The target was a DtxR-family metal-dependent repressor from Butyrivibrio: MALQESGEMYLETIYVLSQTHTNVRAIDIGEELGYSRPSVSRAMHLLKDEGLIKIDEYGFVKLSEAGAVLAKRIYERHTVLTDVLMDLGVDEKTASEDACRIEHYISDTTFDAIKAHRAKYGNK

The starting binder was a nanobody, numbered here sequentially along its chain: QLQLVESGGGLVQAGGSMRLSCAASGSISGYEYGWHRQAPGKQRELVAAIDGDDSDYDDSVKGRFTISRDNTKNTVYLQMNSLKVEDTAVYYCARGDFFDLTYDYWGQGTQVTVSS

Structure prediction before any mutation:
Amino acid sequence: MALQESGEMYLETIYVLSQTHTNVRAIDIGEELGYSRPSVSRAMHLLKDEGLIKIDEYGFVKLSEAGAVLAKRIYERHTVLTDVLMDLGVDEKTASEDACRIEHYISDTTFDAIKAHRAKYGNK
Amino acid sequence: QLQLVESGGGLVQAGGSMRLSCAASGSISGYEYGWHRQAPGKQRELVAAIDGDDSDYDDSVKGRFTISRDNTKNTVYLQMNSLKVEDTAVYYCARGDFFDLTYDYWGQGTQVTVSS
Repeated sequence: MALQESGEMYLETIYVLSQTHTNVRAIDIGEELGYSRPSVSRAMHLLKDEGLIKIDEYGFVKLSEAGAVLAKRIYERHTVLTDVLMDLGVDEKTASEDACRIEHYISDTTFDAIKAHRAKYGNK
Repeated sequence: QLQLVESGGGLVQAGGSMRLSCAASGSISGYEYGWHRQAPGKQRELVAAIDGDDSDYDDSVKGRFTISRDNTKNTVYLQMNSLKVEDTAVYYCARGDFFDLTYDYWGQGTQVTVSS
């Protein structure tokens, strides 16, 4: 029981920032999440110790293979939930913010049901 | 070279309280400081960290431990309340650098033993 909702938020954030940044630093992660320096520092060391990220000698943060698998899975949840909320008429910014709040707390069973419902009724 | 010296450890009964001190030989302003602990047979773990006015805690100690600092005395503190047998460990003070996510100076540690 190592990874919790906050760990998932960090992995997803590293994944997203890596799409637009050649190098990701702790300060970039902290600015994106609005978290304090000791919170970010502690999280980075925990994720490194669990083998989910790597930190090089320059302080650049990268996902490990295992971390990338988890990050991509969490990102899929974000994308699908955002799309579902937009299908219901929520604006993109609000949908993305609310998807972020939901994606870490719902079970795989619930997510799979939401995804299946969207595939049946949302894509026509 | 910066020196960090921990004090305040010892034997305490479960449910008790203890305050650890980390005296630095130079200014502590502008740096992160962390309390780490290592129990026999386990990996060293960061239990509390402070940077400026912000602090963070491991879930296992949240609500029971408080990290603080006094810049005029160049000292970092760890107040430990509601101590449990599983808190038994050597406690280390370390200085960190947020830029490269390293801990570059370590104290020699102070033993905390919690008896039932």

The site centred on the target's helical residues Arg37 to His45, together with Ala26, Ile27 and the strand residue Ile55. From the binder's CDR2, Asp51, Asp54, Asp56 and Asp58 met the target between Ser36 and Arg42. From CDR3, Phe98 lay against target Ala26, Ile27, Arg37, Val40 and Ser41, and Leu101 against Ala26, Ser41, Met44 and Ile55. Nothing was measured in a laboratory: all structures and effects were computed predictions.

Each mutant was compared with the template, the best design up to that point. For Glu32→Ile, the prediction was that binding held steady. This CDR1 residue traded a hydrogen bond to target Ser41 for packing against Arg37, apparently an even exchange, and the template was unchanged.

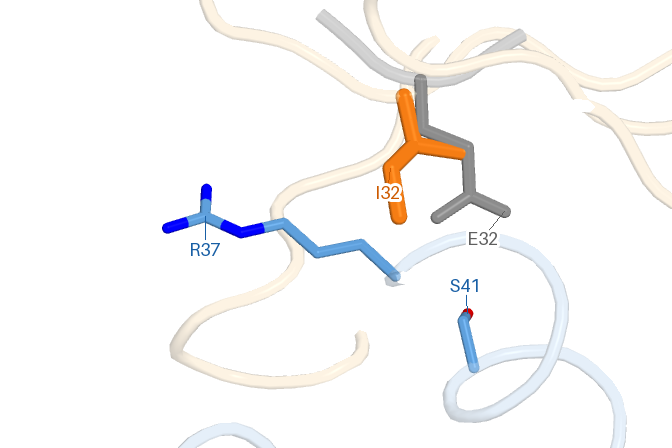
Glu32→Ile is shown with the old side chain in gray, the new one in orange, and target Arg37 and Ser41 in blue. Here and below, any dashes link polar atoms that lie close in one sampled model; some don't hold up in repeat predictions, and the text doesn't count them.

For Glu32→Ile + Phe99→Asp, the model expected binding to rise. Ile32 now rested on target Pro38, while CDR3 residue 99 left target Arg25 and only grazed Tyr58 and Gly59. Binder Asp51 gained a salt bridge to target Arg37, and binder Tyr103 lost contact with His45. Since Ile32 alone had been neutral, the gain probably required Asp99, which may have let the loop settle differently. Both mutations entered the template.

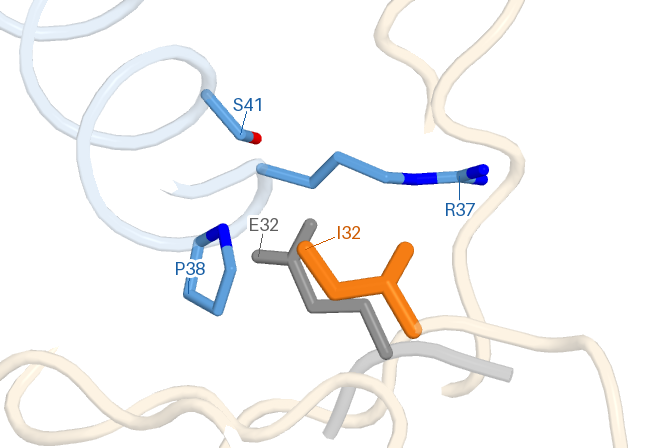
Glu32→Ile is shown beside target Arg37, Pro38 and Ser41.

The Leu101→Asn mutant was modelled as binding far worse. Besides its packing, the leucine had made a backbone hydrogen bond with target His45; with asparagine, no reliable complex emerged. A polar amide was probably a poor partner for the nonpolar surface of target Ala26, Met44 and Ile55.

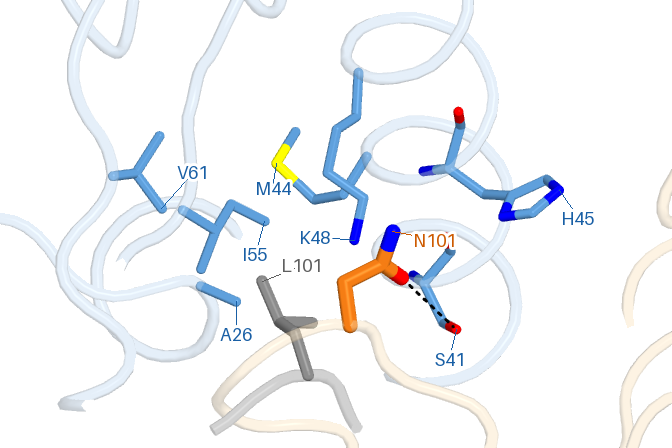
Leu101→Asn is shown among target Ala26, Ser41, Met44, His45 and Ile55.

Asp54→Ser + Phe98→Leu was predicted to reduce affinity sharply. Asp54 had lain against target Ser36 and Pro38, and the Phe98 ring had reached from Ala26 and Ile27 to the Arg37 helix. With both side chains smaller, the binder could not be placed with confidence, and either loss might have been responsible.

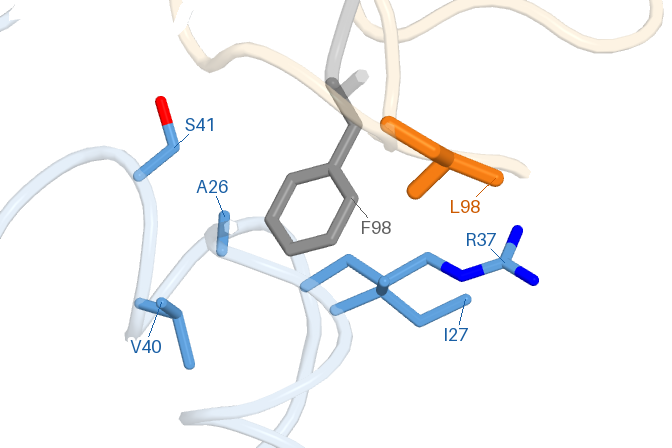
Phe98→Leu is shown with target Ala26, Ile27, Arg37, Val40 and Ser41.

With Ile32→Tyr + Asp51→Trp, predicted binding deteriorated greatly. Both original residues had touched target Pro38, and Asp51 had paired with Arg37. The mutant had no dependable pose, perhaps because it lacked that charge or because the large rings crowded the helix.

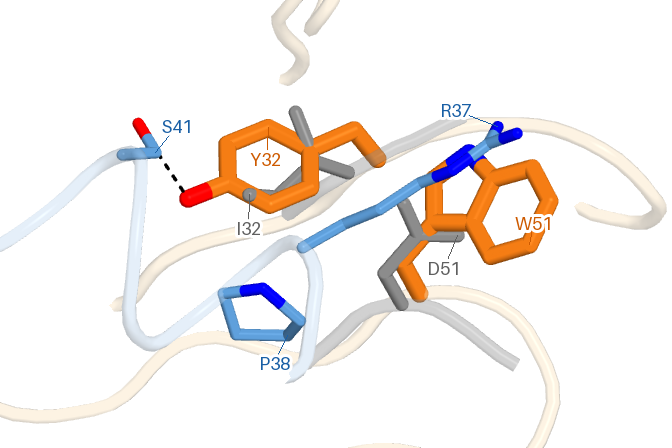
Ile32→Tyr + Asp51→Trp is shown near target Arg37, Pro38 and Ser41.

For Asp100→Phe, the model expected binding to fall steeply. This CDR3 aspartate had only brushed target Ile55, Glu57, Tyr58 and Gly59, so its contacts did not explain why the complex became uncertain. A hydrophobic ring here may have disturbed the loop carrying Phe98 and Leu101.

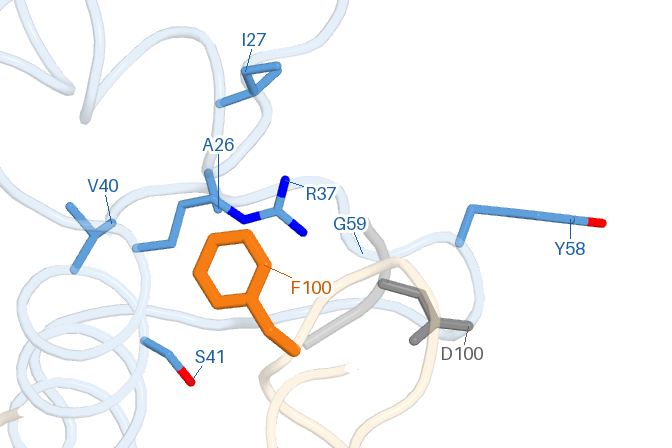
Asp100→Phe is laid onto the template's pose, with target Ala26, Ile27, Arg37, Tyr58 and Gly59.

The Asp58→Tyr + Leu101→His mutant bound far worse in the prediction, and its position was unresolved. Tyrosine could not replace the salt bridge from binder Asp58 to target Arg42, and histidine put a polar ring where leucine had met Met44 and Ile55. The two effects could not be separated.

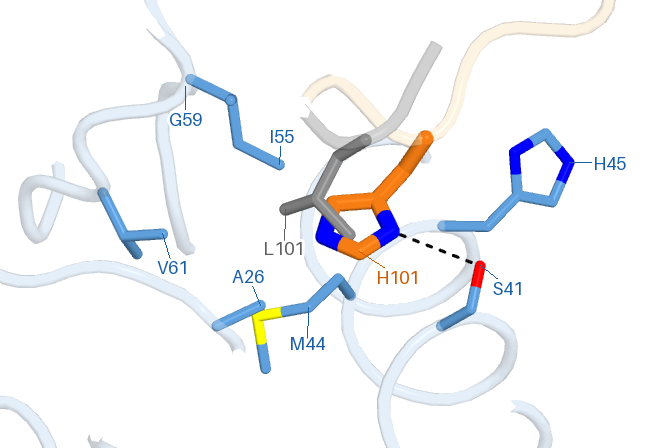
Leu101→His is shown with target Ala26, Met44, His45 and Ile55.

Phe98→Leu + Leu101→Pro was predicted to lower affinity greatly, leaving no trustworthy pose. Both CDR3 residues that had packed around target Ala26 and Ser41 changed together. Leucine offers less surface than phenylalanine, while proline constrains the backbone and lacks an amide hydrogen, and either could have mattered.

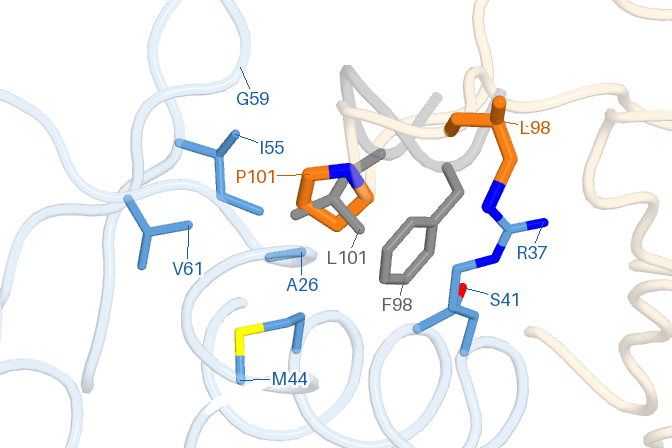
Phe98→Leu + Leu101→Pro is shown with target Ala26, Arg37, Ser41, Met44 and Ile55.

With Ala49→Asn + Asp56→Glu, predicted binding improved. In CDR2, Ala49 had scarcely reached target Pro38, whereas asparagine packed against it and hydrogen-bonded to its backbone. Glu56 kept the contacts with target Pro38 and Ser39, including the hydrogen bond to the serine, but packed against Arg42 in place of a salt bridge. Binder Tyr57 gained a backbone hydrogen bond with Arg42, and Tyr103 returned to target His45. Both mutations were carried forward.

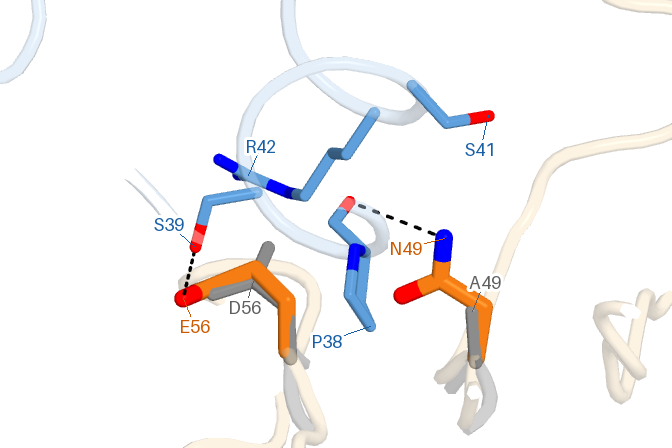
Ala49→Asn + Asp56→Glu is shown beside target Pro38, Ser39, Ser41 and Arg42.

For the reversion Glu56→Asp, the model expected binding to hold. Aspartate recovered the salt bridge to target Arg42 but lost the hydrogen bond to Ser39, and binder Asp99 gained a backbone hydrogen bond with target Arg25. Either acid therefore seemed to serve, which pointed to Asn49 as the source of the preceding gain. The template kept Glu56.

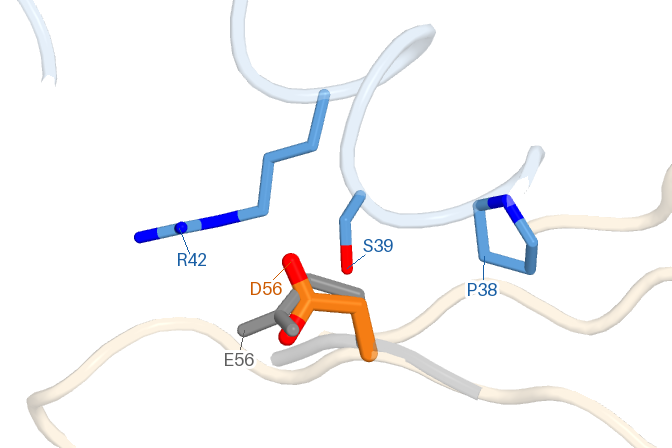
Glu56→Asp is shown with target Pro38, Ser39 and Arg42.

The Asn49→Ala + Phe98→Leu mutant was computed to bind far worse and could not be reliably positioned. It lacked both the amide that had bonded to target Pro38 and the ring that had covered Ile27 and Val40. Earlier templates had tolerated Ala49, making Leu98 the likelier cause.

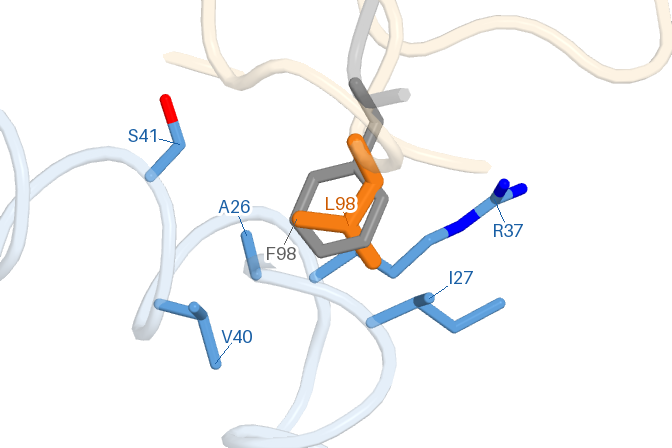
Phe98→Leu is shown among target Ala26, Ile27, Arg37, Val40 and Ser41.

Leu101→Pro alone was predicted to reduce affinity severely, even with Phe98 intact. No convincing complex remained. Proline probably could not reproduce leucine's reach toward target Met44 and Ile55, and may have distorted the backbone near His45.

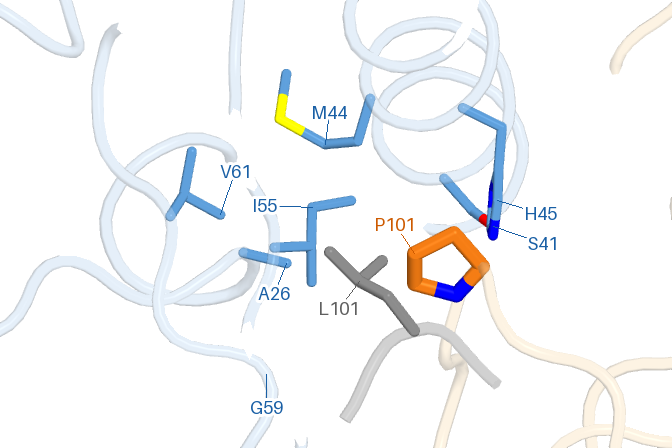
Leu101→Pro is laid onto the template's pose, with target Ala26, Met44, His45 and Ile55.

With Phe98→Val + Leu101→Ile, modelled binding deteriorated greatly. The binder shifted, and neither new residue kept a consistent contact with the target. Both are nonpolar but branch at the β-carbon, suggesting that this pair of positions needed a particular shape as well as hydrophobicity.

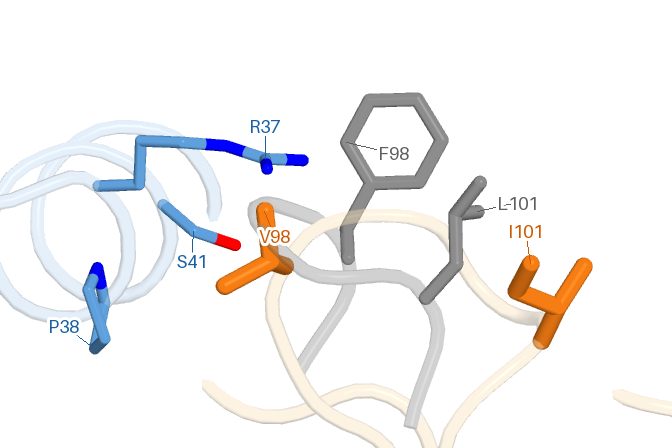
Phe98→Val + Leu101→Ile is shown with the template laid onto the mutant's pose, near target Arg37, Pro38 and Ser41.

For Tyr57→Trp + Leu101→Val, binding was expected to fall a long way, and the pose was uncertain. Tyr57 in CDR2 had made a backbone hydrogen bond with target Arg42, which a bulkier ring might have disturbed. Valine, shorter than leucine, might equally have fallen short of target Met44 and Ile55.

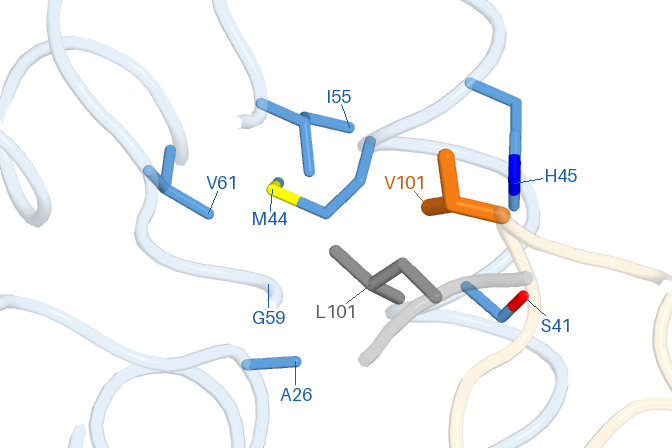
Leu101→Val is laid onto the template's pose, with target Ala26, Met44, His45 and Ile55.

The Asp100→Arg mutant was predicted to bind better. Like aspartate, arginine only skimmed target Ile55, Glu57, Tyr58 and Gly59, so no new contact accounted for the gain. A positive charge near Glu57 may have replaced repulsion with attraction while keeping the position hydrophilic, as phenylalanine had not. Arg100 joined the template.

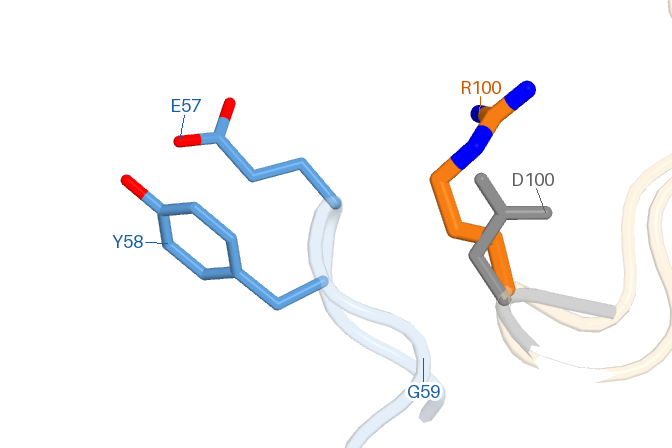
Asp100→Arg is shown beside target Glu57, Tyr58 and Gly59.

Ser55→Tyr + Leu101→Ile was predicted to weaken affinity greatly and gave no credible pose. Ser55 in CDR2 had been at the edge of target Pro38, where tyrosine may not have fitted. Isoleucine may also have packed poorly against target Met44 and Ile55, but neither mutation was tested alone.

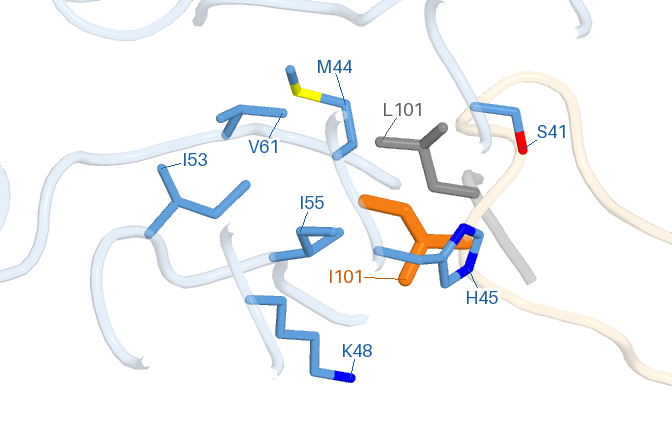
Leu101→Ile is laid onto the template's pose, with target Ser41, Met44, His45 and Ile55.

With Phe98→Ile + Arg100→Phe, computed binding deteriorated sharply, and the binder's placement was again in doubt. The ring that had lain against target Ile27 and Val40 was gone, as was the charge near Glu57. Phe100 had already been damaging by itself, so the loss could not be assigned to Ile98.

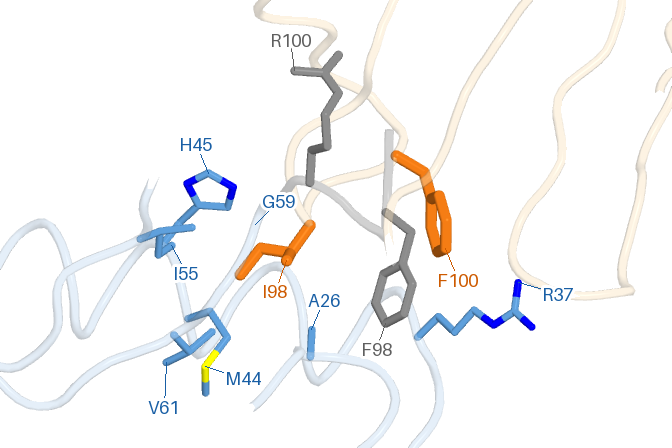
Phe98→Ile + Arg100→Phe is shown with target Ala26, Arg37, Met44, Ile55 and Gly59.

The best design thus carried Glu32→Ile + Ala49→Asn + Asp56→Glu + Phe99→Asp + Asp100→Arg. It had a confidently modelled interface and was predicted to bind far better than the starting nanobody.

Its sequence was: QLQLVESGGGLVQAGGSMRLSCAASGSISGYIYGWHRQAPGKQRELVANIDGDDSEYDDSVKGRFTISRDNTKNTVYLQMNSLKVEDTAVYYCARGDFDRLTYDYWGQGTQVTVSS

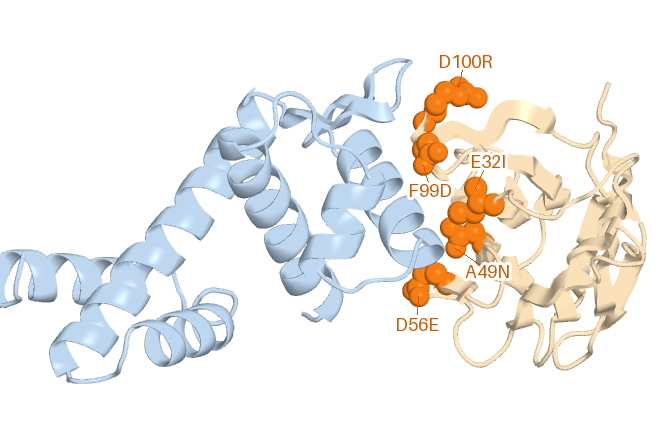
The whole final complex is shown with the target in pale blue, the binder in pale orange, and side chains that differ from the start as orange spheres.

For this target, the predictions favored a hydrophobic CDR3 pair, with Phe98 against target Ala26, Ile27 and Val40, and Leu101 against Ala26, Met44 and Ile55. Every mutant that altered either fared far worse, although only Leu101 was tested singly. Between them, position 100 did best with arginine, near target Glu57. Position 99 did better with aspartate than phenylalanine, at least alongside Ile32.

Along the target helix, the predictions favored a polar, largely acidic binder surface: an amide at 49 for the backbone of target Pro38, Asp51 for Arg37, and either acid at 56. In the final model, binder Asp58 and the framework residue Asp59 both formed salt bridges with target Arg42. The changes to avoid were asparagine or proline at 101 and phenylalanine at 100. On the weaker evidence of double mutants, so were aliphatic residues at 98, histidine or β-branched residues at 101, and bulkier aromatic side chains in CDR2.